The target was ribonuclease P protein component 1 from a Nitrososphaerota archaeon.

Target sequence: MGRVNLIGRRVKILVATDPNQVGLSGELVLERSKTLLLESQGRRLTIQKLGTVIELAGKGEVIRGDDILGRVEERIARAAS

Starting nanobody, numbered sequentially like the target: QVQLQESGGGLVQAGGSLRLSCAASGRTSSLYAGGWFRQAPGKEREFVAAVLLRSGSTYYADSVKGRFTISRDNAKNTVFLQMNSLKPEDTAVYYCAGLPLKPPGSDLILRWYWGKGTQVTVSS

Computed backbone of the complex, before any changes:
């Protein structure tokens, strides 16, 4: 199963439907079906997956929130087929 | 494969303006977003601006909001960066970036396609 482990990763939000979330950075602490929980500057913020582009720190790589909708194991299997 | 070529860099006085262009060739229909990053000497490459190619929605780093405008011309497969009110702090190599529409294989990680960069120097 081709998956990426997002929990514990430091990230930066490059694109988001909520313009107030663009530029936020921090650690992903939880992934839910349609959302991510980002710990930024001591606060936990809910980030909608739809419409986001997320940069992974330390590797110069990105993930589209649209590509990770749903539970991780189900969405990866569905996208690969 | 996508190839990106920047143009429009140069030397400009503080307060001036410059327009960067980035032409894409190859499998350009596979691109989701175009963008610009920059890297100053001794610093890490940083995000400047992005545009979603289908919707036209734009996104900017805080340091450039209100001064820089990203746009695209899908018919020409070209992305532009209009840079106004330039400051010496904007001096950097500017890289055009393209984000693919789909991740490769079963991997969810996308990697930017990068241009070779174009130097922008803002003198005080």
């Amino acid at each position: 199963m081709g998956r990426v482990n997002l929990i514990g990763r430091r990230v930066k939000i490059l694109v988001a439907t909520d313009p107030n979330q663009v530029g936020l950075s921090g650690e992903l602490v939880l992934e839910r079906s349609k959302t991510l929980l980002l710990e930024s500057q001591g606060r936990r913020l809910t980030i909608q997956k739809l419409g986001t582009v997320i940069e992974l720190a330390g590797k110069g790589e990105v993930i589209r929130g649209d590509d990770i909708l749903g539970r991780v194991e189900e969405r990866i299997a569905r996208a690969a087929s | 494969q996508v190839q990106l070529q920047e143009s429009g860099g140069g030397l400009v006085q503080a307060g001036g303006s410059l327009r960067l262009s980035c032409a894409a060739s190859g499998r350009t229909s596979s691109l989701y977003a175009g963008g610009w990053f920059r890297q100053a000497p001794g610093k890490e490459r940083e995000f400047v601006a992005a545009v979603l190619l289908r919707s036209g929605s734009t996104y900017y780093a805080d340091s450039v909001k209100g001064r820089f405008t990203i746009s695209r011309d899908n018919a020409k497969n070209t992305v532009f960066l209009q840079m106004n009110s330039l400051k010496p702090e904007d001096t950097a190599v500017y890289y055009c970036a393209g984000l693919p529409l789909k991740p490769p294989g079963s991997d969810l990680i996308l990697r930017w396609y990068w241009g070779k960069g174009t130097q922008v120097t803002v003198s005080s």

Nothing was measured in the lab: all structures were computed, and each effect was judged from the predicted interface.

Round 1 tested S106F in the binder's CDR3, where serine grazed target G2. The modelled interface was essentially unchanged, and the starting design stayed. Phenylalanine only brushed target M1 and G2, probably too lightly to matter.

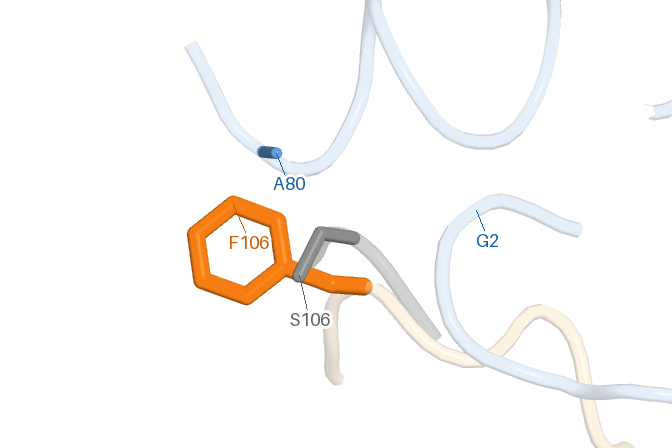
S106F is shown with target G2 and A80, with the old side chain gray, the new one orange and target residues blue. Dashes in these pictures mark polar contacts in a single prediction; the text counts only contacts that most of the models share.

Round 2 combined L108F+L110F in CDR3. L108 lay loosely against target V62, I63, D67, I68 and R75, while L110 contacted target V62 and R64 and shared a backbone hydrogen bond with V62. Predicted affinity decreased sharply. No reliable placement emerged; the rings may have crowded the backbone pairing, though neither could be blamed individually.

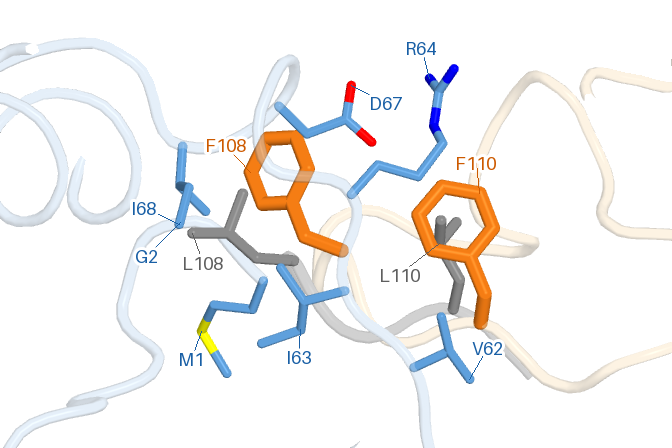
L108F+L110F is shown with target M1, G2, V62, I63, R64, D67 and I68.

In round 3, I109W replaced a CDR3 isoleucine nestled against target V4, L56, E61 and I63. The variant came out far behind in the prediction. Its binding mode was uncertain, and tryptophan was probably too large for this mostly hydrophobic patch.

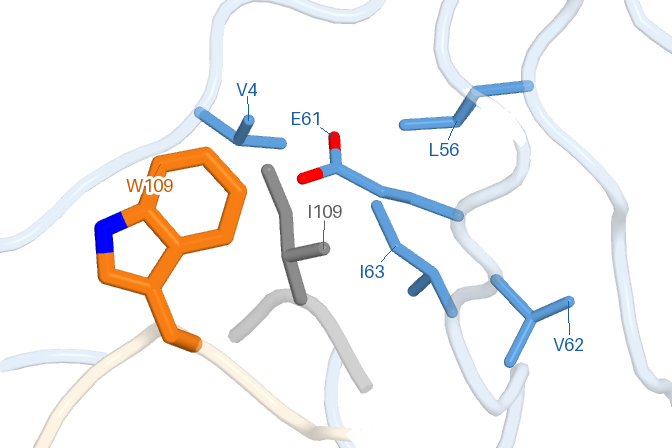
I109W is laid onto the earlier pose, with target V4, L56, E61, V62 and I63.

Round 4 paired Y32M+A50G. Y32 in CDR1 rested on target R64, and A50 in CDR2 skimmed target V15. The modelled interface deteriorated severely, leaving no dependable pose. Glycine may have loosened CDR2, but the two effects could not be separated.

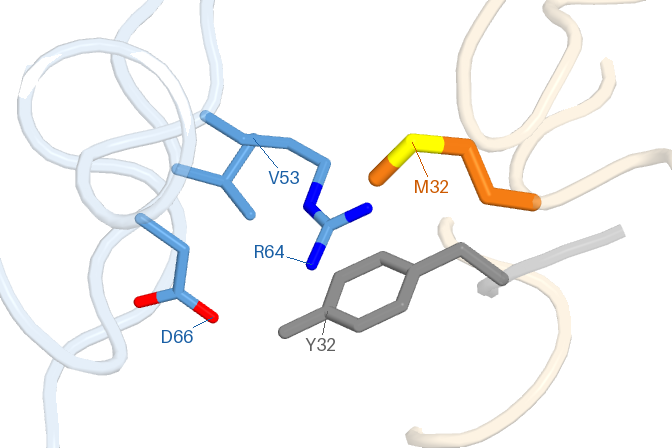
Y32M is shown with target V53, R64 and D66.

Round 5 tried L108I, at the leucine lying loosely along target V62, I63, D67, I68 and R75. Predicted affinity increased, making this the running best. Isoleucine settled against target G2, I63 and I68, and binder K102 gained contact with target D67. Branching closer to the backbone apparently gave a snugger fit at the same size.

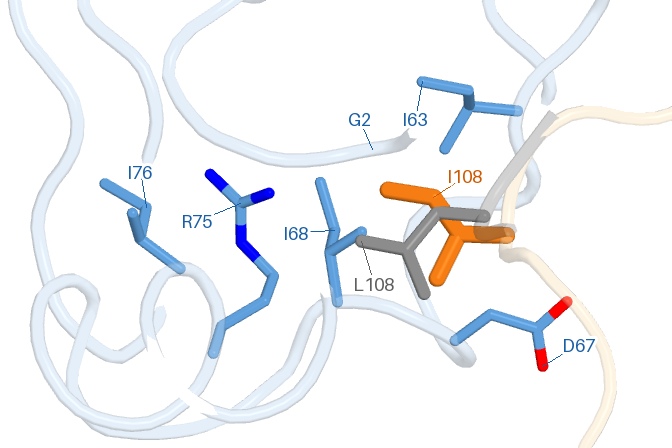
L108I is shown with target G2, I63, D67, I68, R75 and I76.

Round 6 introduced R111H in CDR3, where arginine leaned on target E61 and formed a salt bridge with it. The variant came out ahead in the prediction and became the running best. Histidine only brushed target K59, G60 and E61, and binder W112 lost a contact with target G60. These contacts did not explain the gain, but the salt bridge was evidently dispensable.

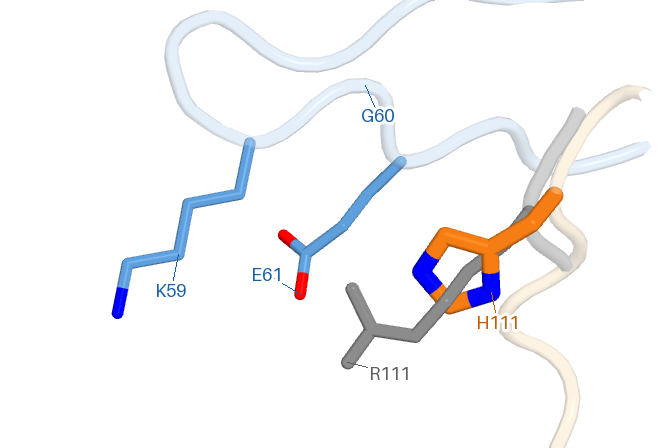
R111H is shown with target K59, G60 and E61.

Round 7 made Y59I in CDR2, whose tyrosine covered target V15 and V22. This was expected to hurt badly, and the complex could not be modelled with confidence. Hydrophobicity alone seemed insufficient here, perhaps because isoleucine had the wrong shape or lacked a hydroxyl.

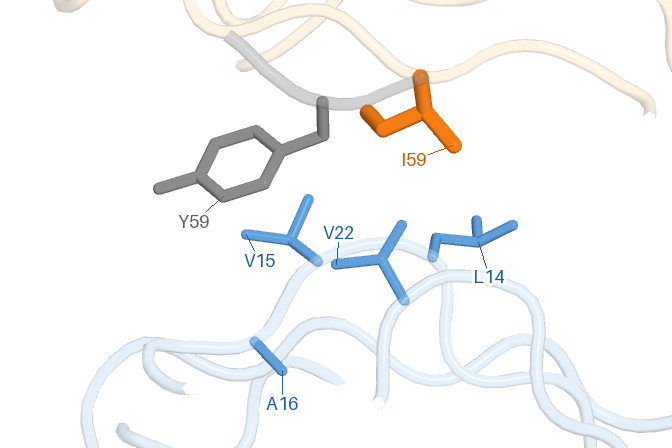
Y59I is shown with target L14, V15, A16 and V22.

In round 8, L110T altered the leucine that contacted target V62 and R64 and paired with the V62 backbone. Predicted affinity decreased. Threonine kept both interactions with V62 but no longer reached R64. Binder H111 moved onto target E61, while binder Y59 left target V22. The shorter, more polar side chain probably covered this strand less well.

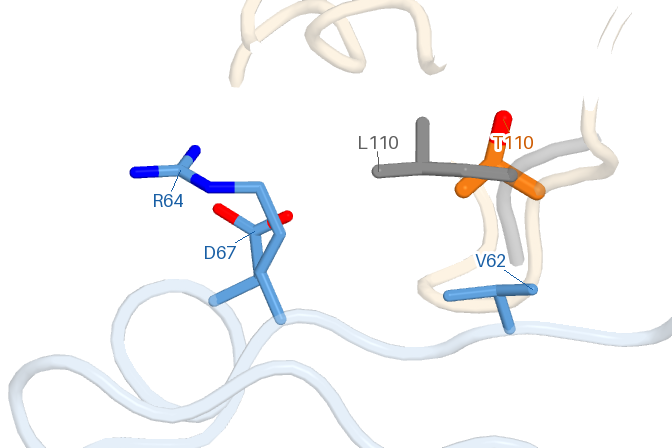
L110T is shown with target V62, R64 and D67.

Round 9 tested L99F, at a CDR3 leucine seated on target V53 and V62. The modelled interface deteriorated markedly. With no trustworthy pose to inspect, crowding of the valines by the rigid ring was only a plausible explanation.

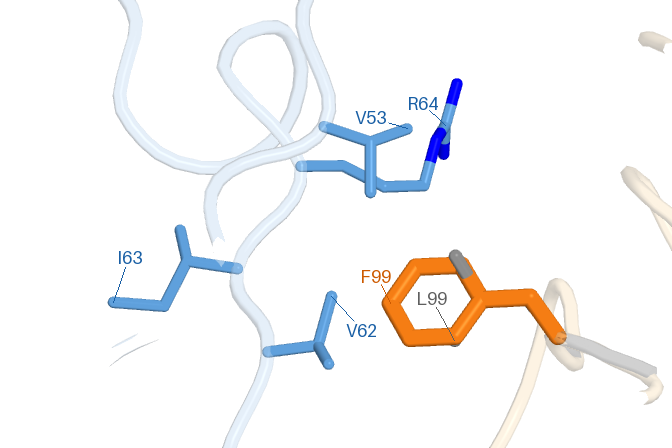
L99F is laid onto the earlier pose, with target V53, V62, I63 and R64.

Round 10 combined D107L+L110A. D107 in CDR3 grazed target M1, G2 and V4, and L110 still lay on target V62 and R64, hydrogen-bonded to the V62 backbone. The pair came out far behind in the prediction, without a credible placement. Shortening L110 was a likely cause given round 8, although D107L may have contributed.

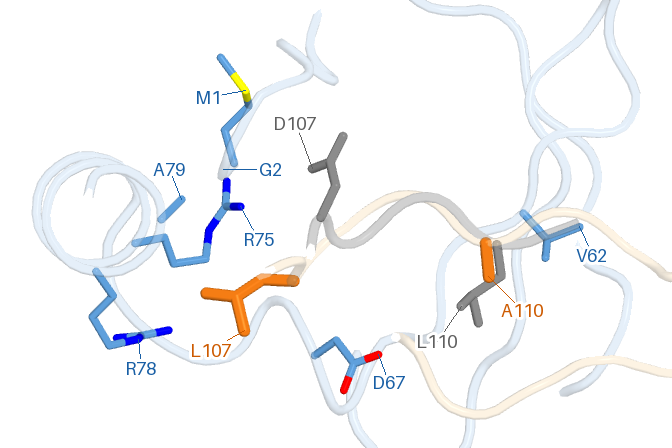
D107L+L110A is shown with target M1, G2, V62, D67, R75, R78 and A79.

Round 11 tried Y32E, replacing the tyrosine against target R64. Predicted affinity decreased steeply, and the pose became unreliable. An acid beside arginine might have seemed complementary, but the cost of partly burying its charge may have outweighed any attraction.

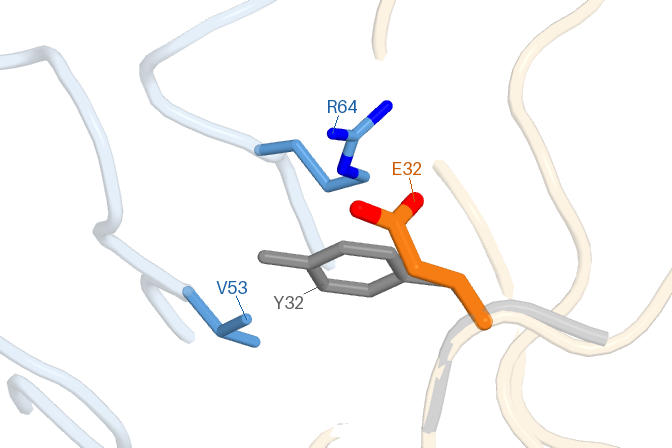
Y32E is laid onto the earlier pose, with target V53 and R64.

Round 12 joined Y32A+Y59S, replacing the tyrosines on target R64 and on target V15 and V22, respectively. The modelled interface improved, and this became the running best. Both small residues kept those contacts, and S59 added a hydrogen bond to the backbone of target L14. Binder L52 gained target G51 and binder L99 gained target R64, while binder L110 lost its packing against target V62 but kept the backbone bond. Smaller side chains may have allowed closer seating, though neither substitution was tested alone.

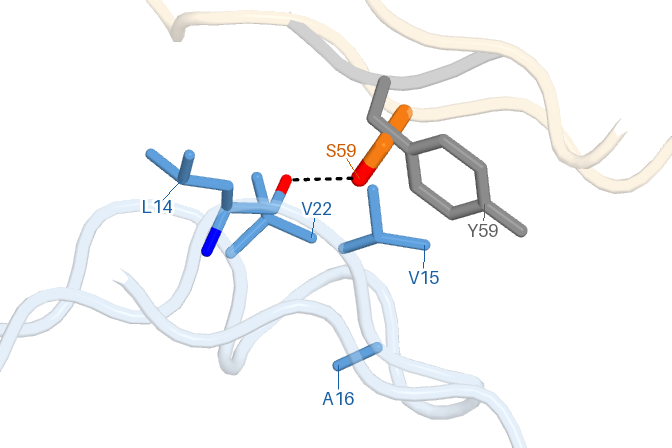
Y59S is shown with target L14, V15, A16 and V22.

Round 13 made I109A, at the isoleucine then touching target V4, E61 and I63. This was expected to hurt greatly, and no convincing complex formed in the model. Alanine probably left the patch underfilled; together with round 3, this suggested a narrow size preference.

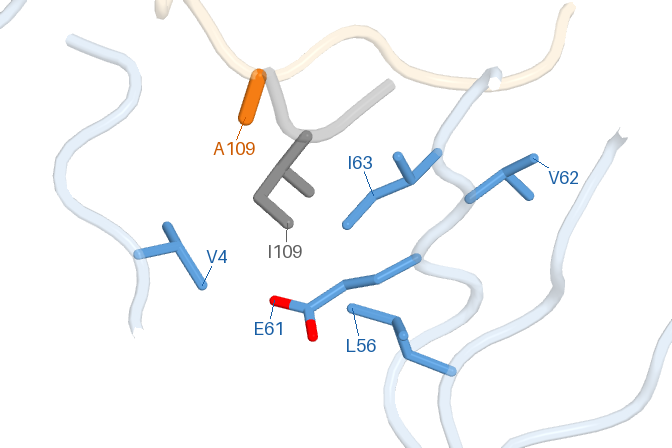
I109A is laid onto the earlier pose, with target V4, L56, E61, V62 and I63.

Round 14 tested D107G, where aspartate now rested on target M1. Predicted affinity held about level, so the running best stayed. Glycine only skimmed target M1 and G2, implying that the aspartate side chain contributed little.

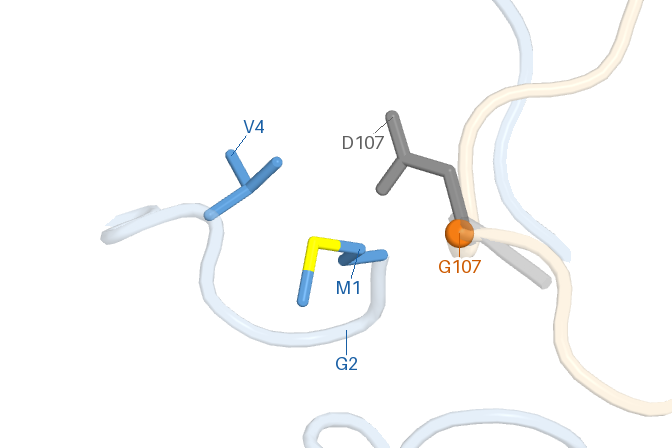
D107G is shown with target M1, G2 and V4.

Round 15 paired D107Y+H111S, at binder residues touching target M1 and E61, respectively. The variant came out behind in the prediction. Y107 found no stable partner, and S111 merely grazed target G60. Binder I109 gained target L56, but binder I108 lost target G2. Thinner contact on both sides of residues 108–110 may have been responsible, with each substitution's share unknown.

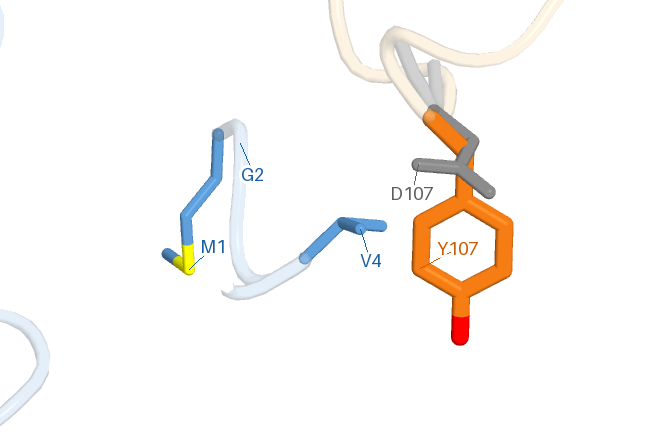
D107Y is shown with target M1, G2 and V4.

Round 16 tried K102R in CDR3, where lysine lay against target D67. The modelled interface stayed much the same, and the substitution was not kept. Arginine retained the contact and added a salt bridge to D67, perhaps too exposed to solvent to pay off.

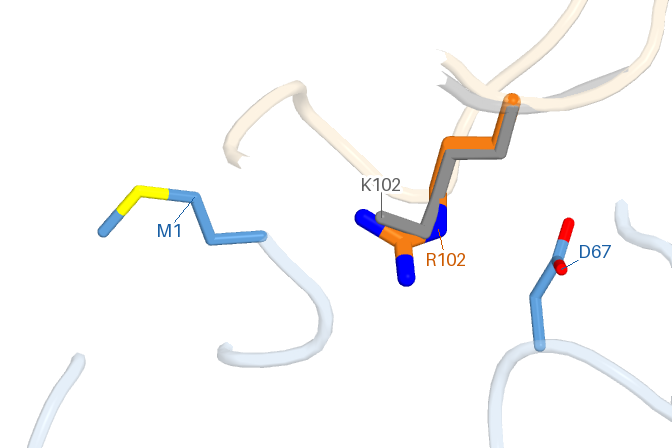
K102R is shown with target M1 and D67.

The best design overall was that of round 12, carrying Y32A+Y59S+L108I+R111H. It came out far ahead of the start in the prediction, with a confidently modelled interface.

Final sequence: QVQLQESGGGLVQAGGSLRLSCAASGRTSSLAAGGWFRQAPGKEREFVAAVLLRSGSTSYADSVKGRFTISRDNAKNTVFLQMNSLKPEDTAVYYCAGLPLKPPGSDIILHWYWGKGTQVTVSS

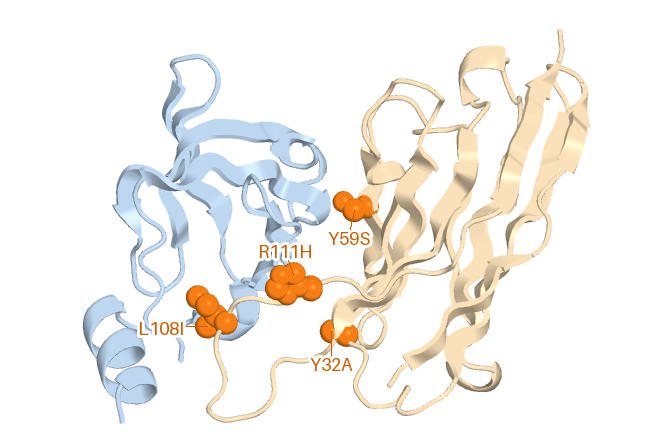
The final complex is shown with the target pale blue, the binder pale orange and side chains differing from the start as orange spheres.

The predictions favored a CDR3 paired through its backbone with target V62 and surrounded by medium-sized aliphatic side chains. On the binder, that meant I108 against target G2, V4, I63 and I68; I109 against target V4, E61 and I63; L110 against target R64; and L99 against target V53, V62 and R64. Elsewhere, they favored binder A32 together with S59, a small residue at target R64 and a small hydrogen-bond donor at the target L14 backbone. Binder F47, L52 and W112 added hydrophobic contacts with target L14, V15 and V62, respectively, but were never varied.

Salt bridges counted for less than fit in the predictions: histidine outperformed arginine at binder position 111, and arginine added nothing clear at 102. Binder positions 106 and 107 tolerated phenylalanine and glycine, respectively. The predictions argued against aromatic rings at binder 99 and 109, shrinking 109 or 110, glutamate at 32 and isoleucine at 59, and, as a pair, phenylalanines at 108 and 110.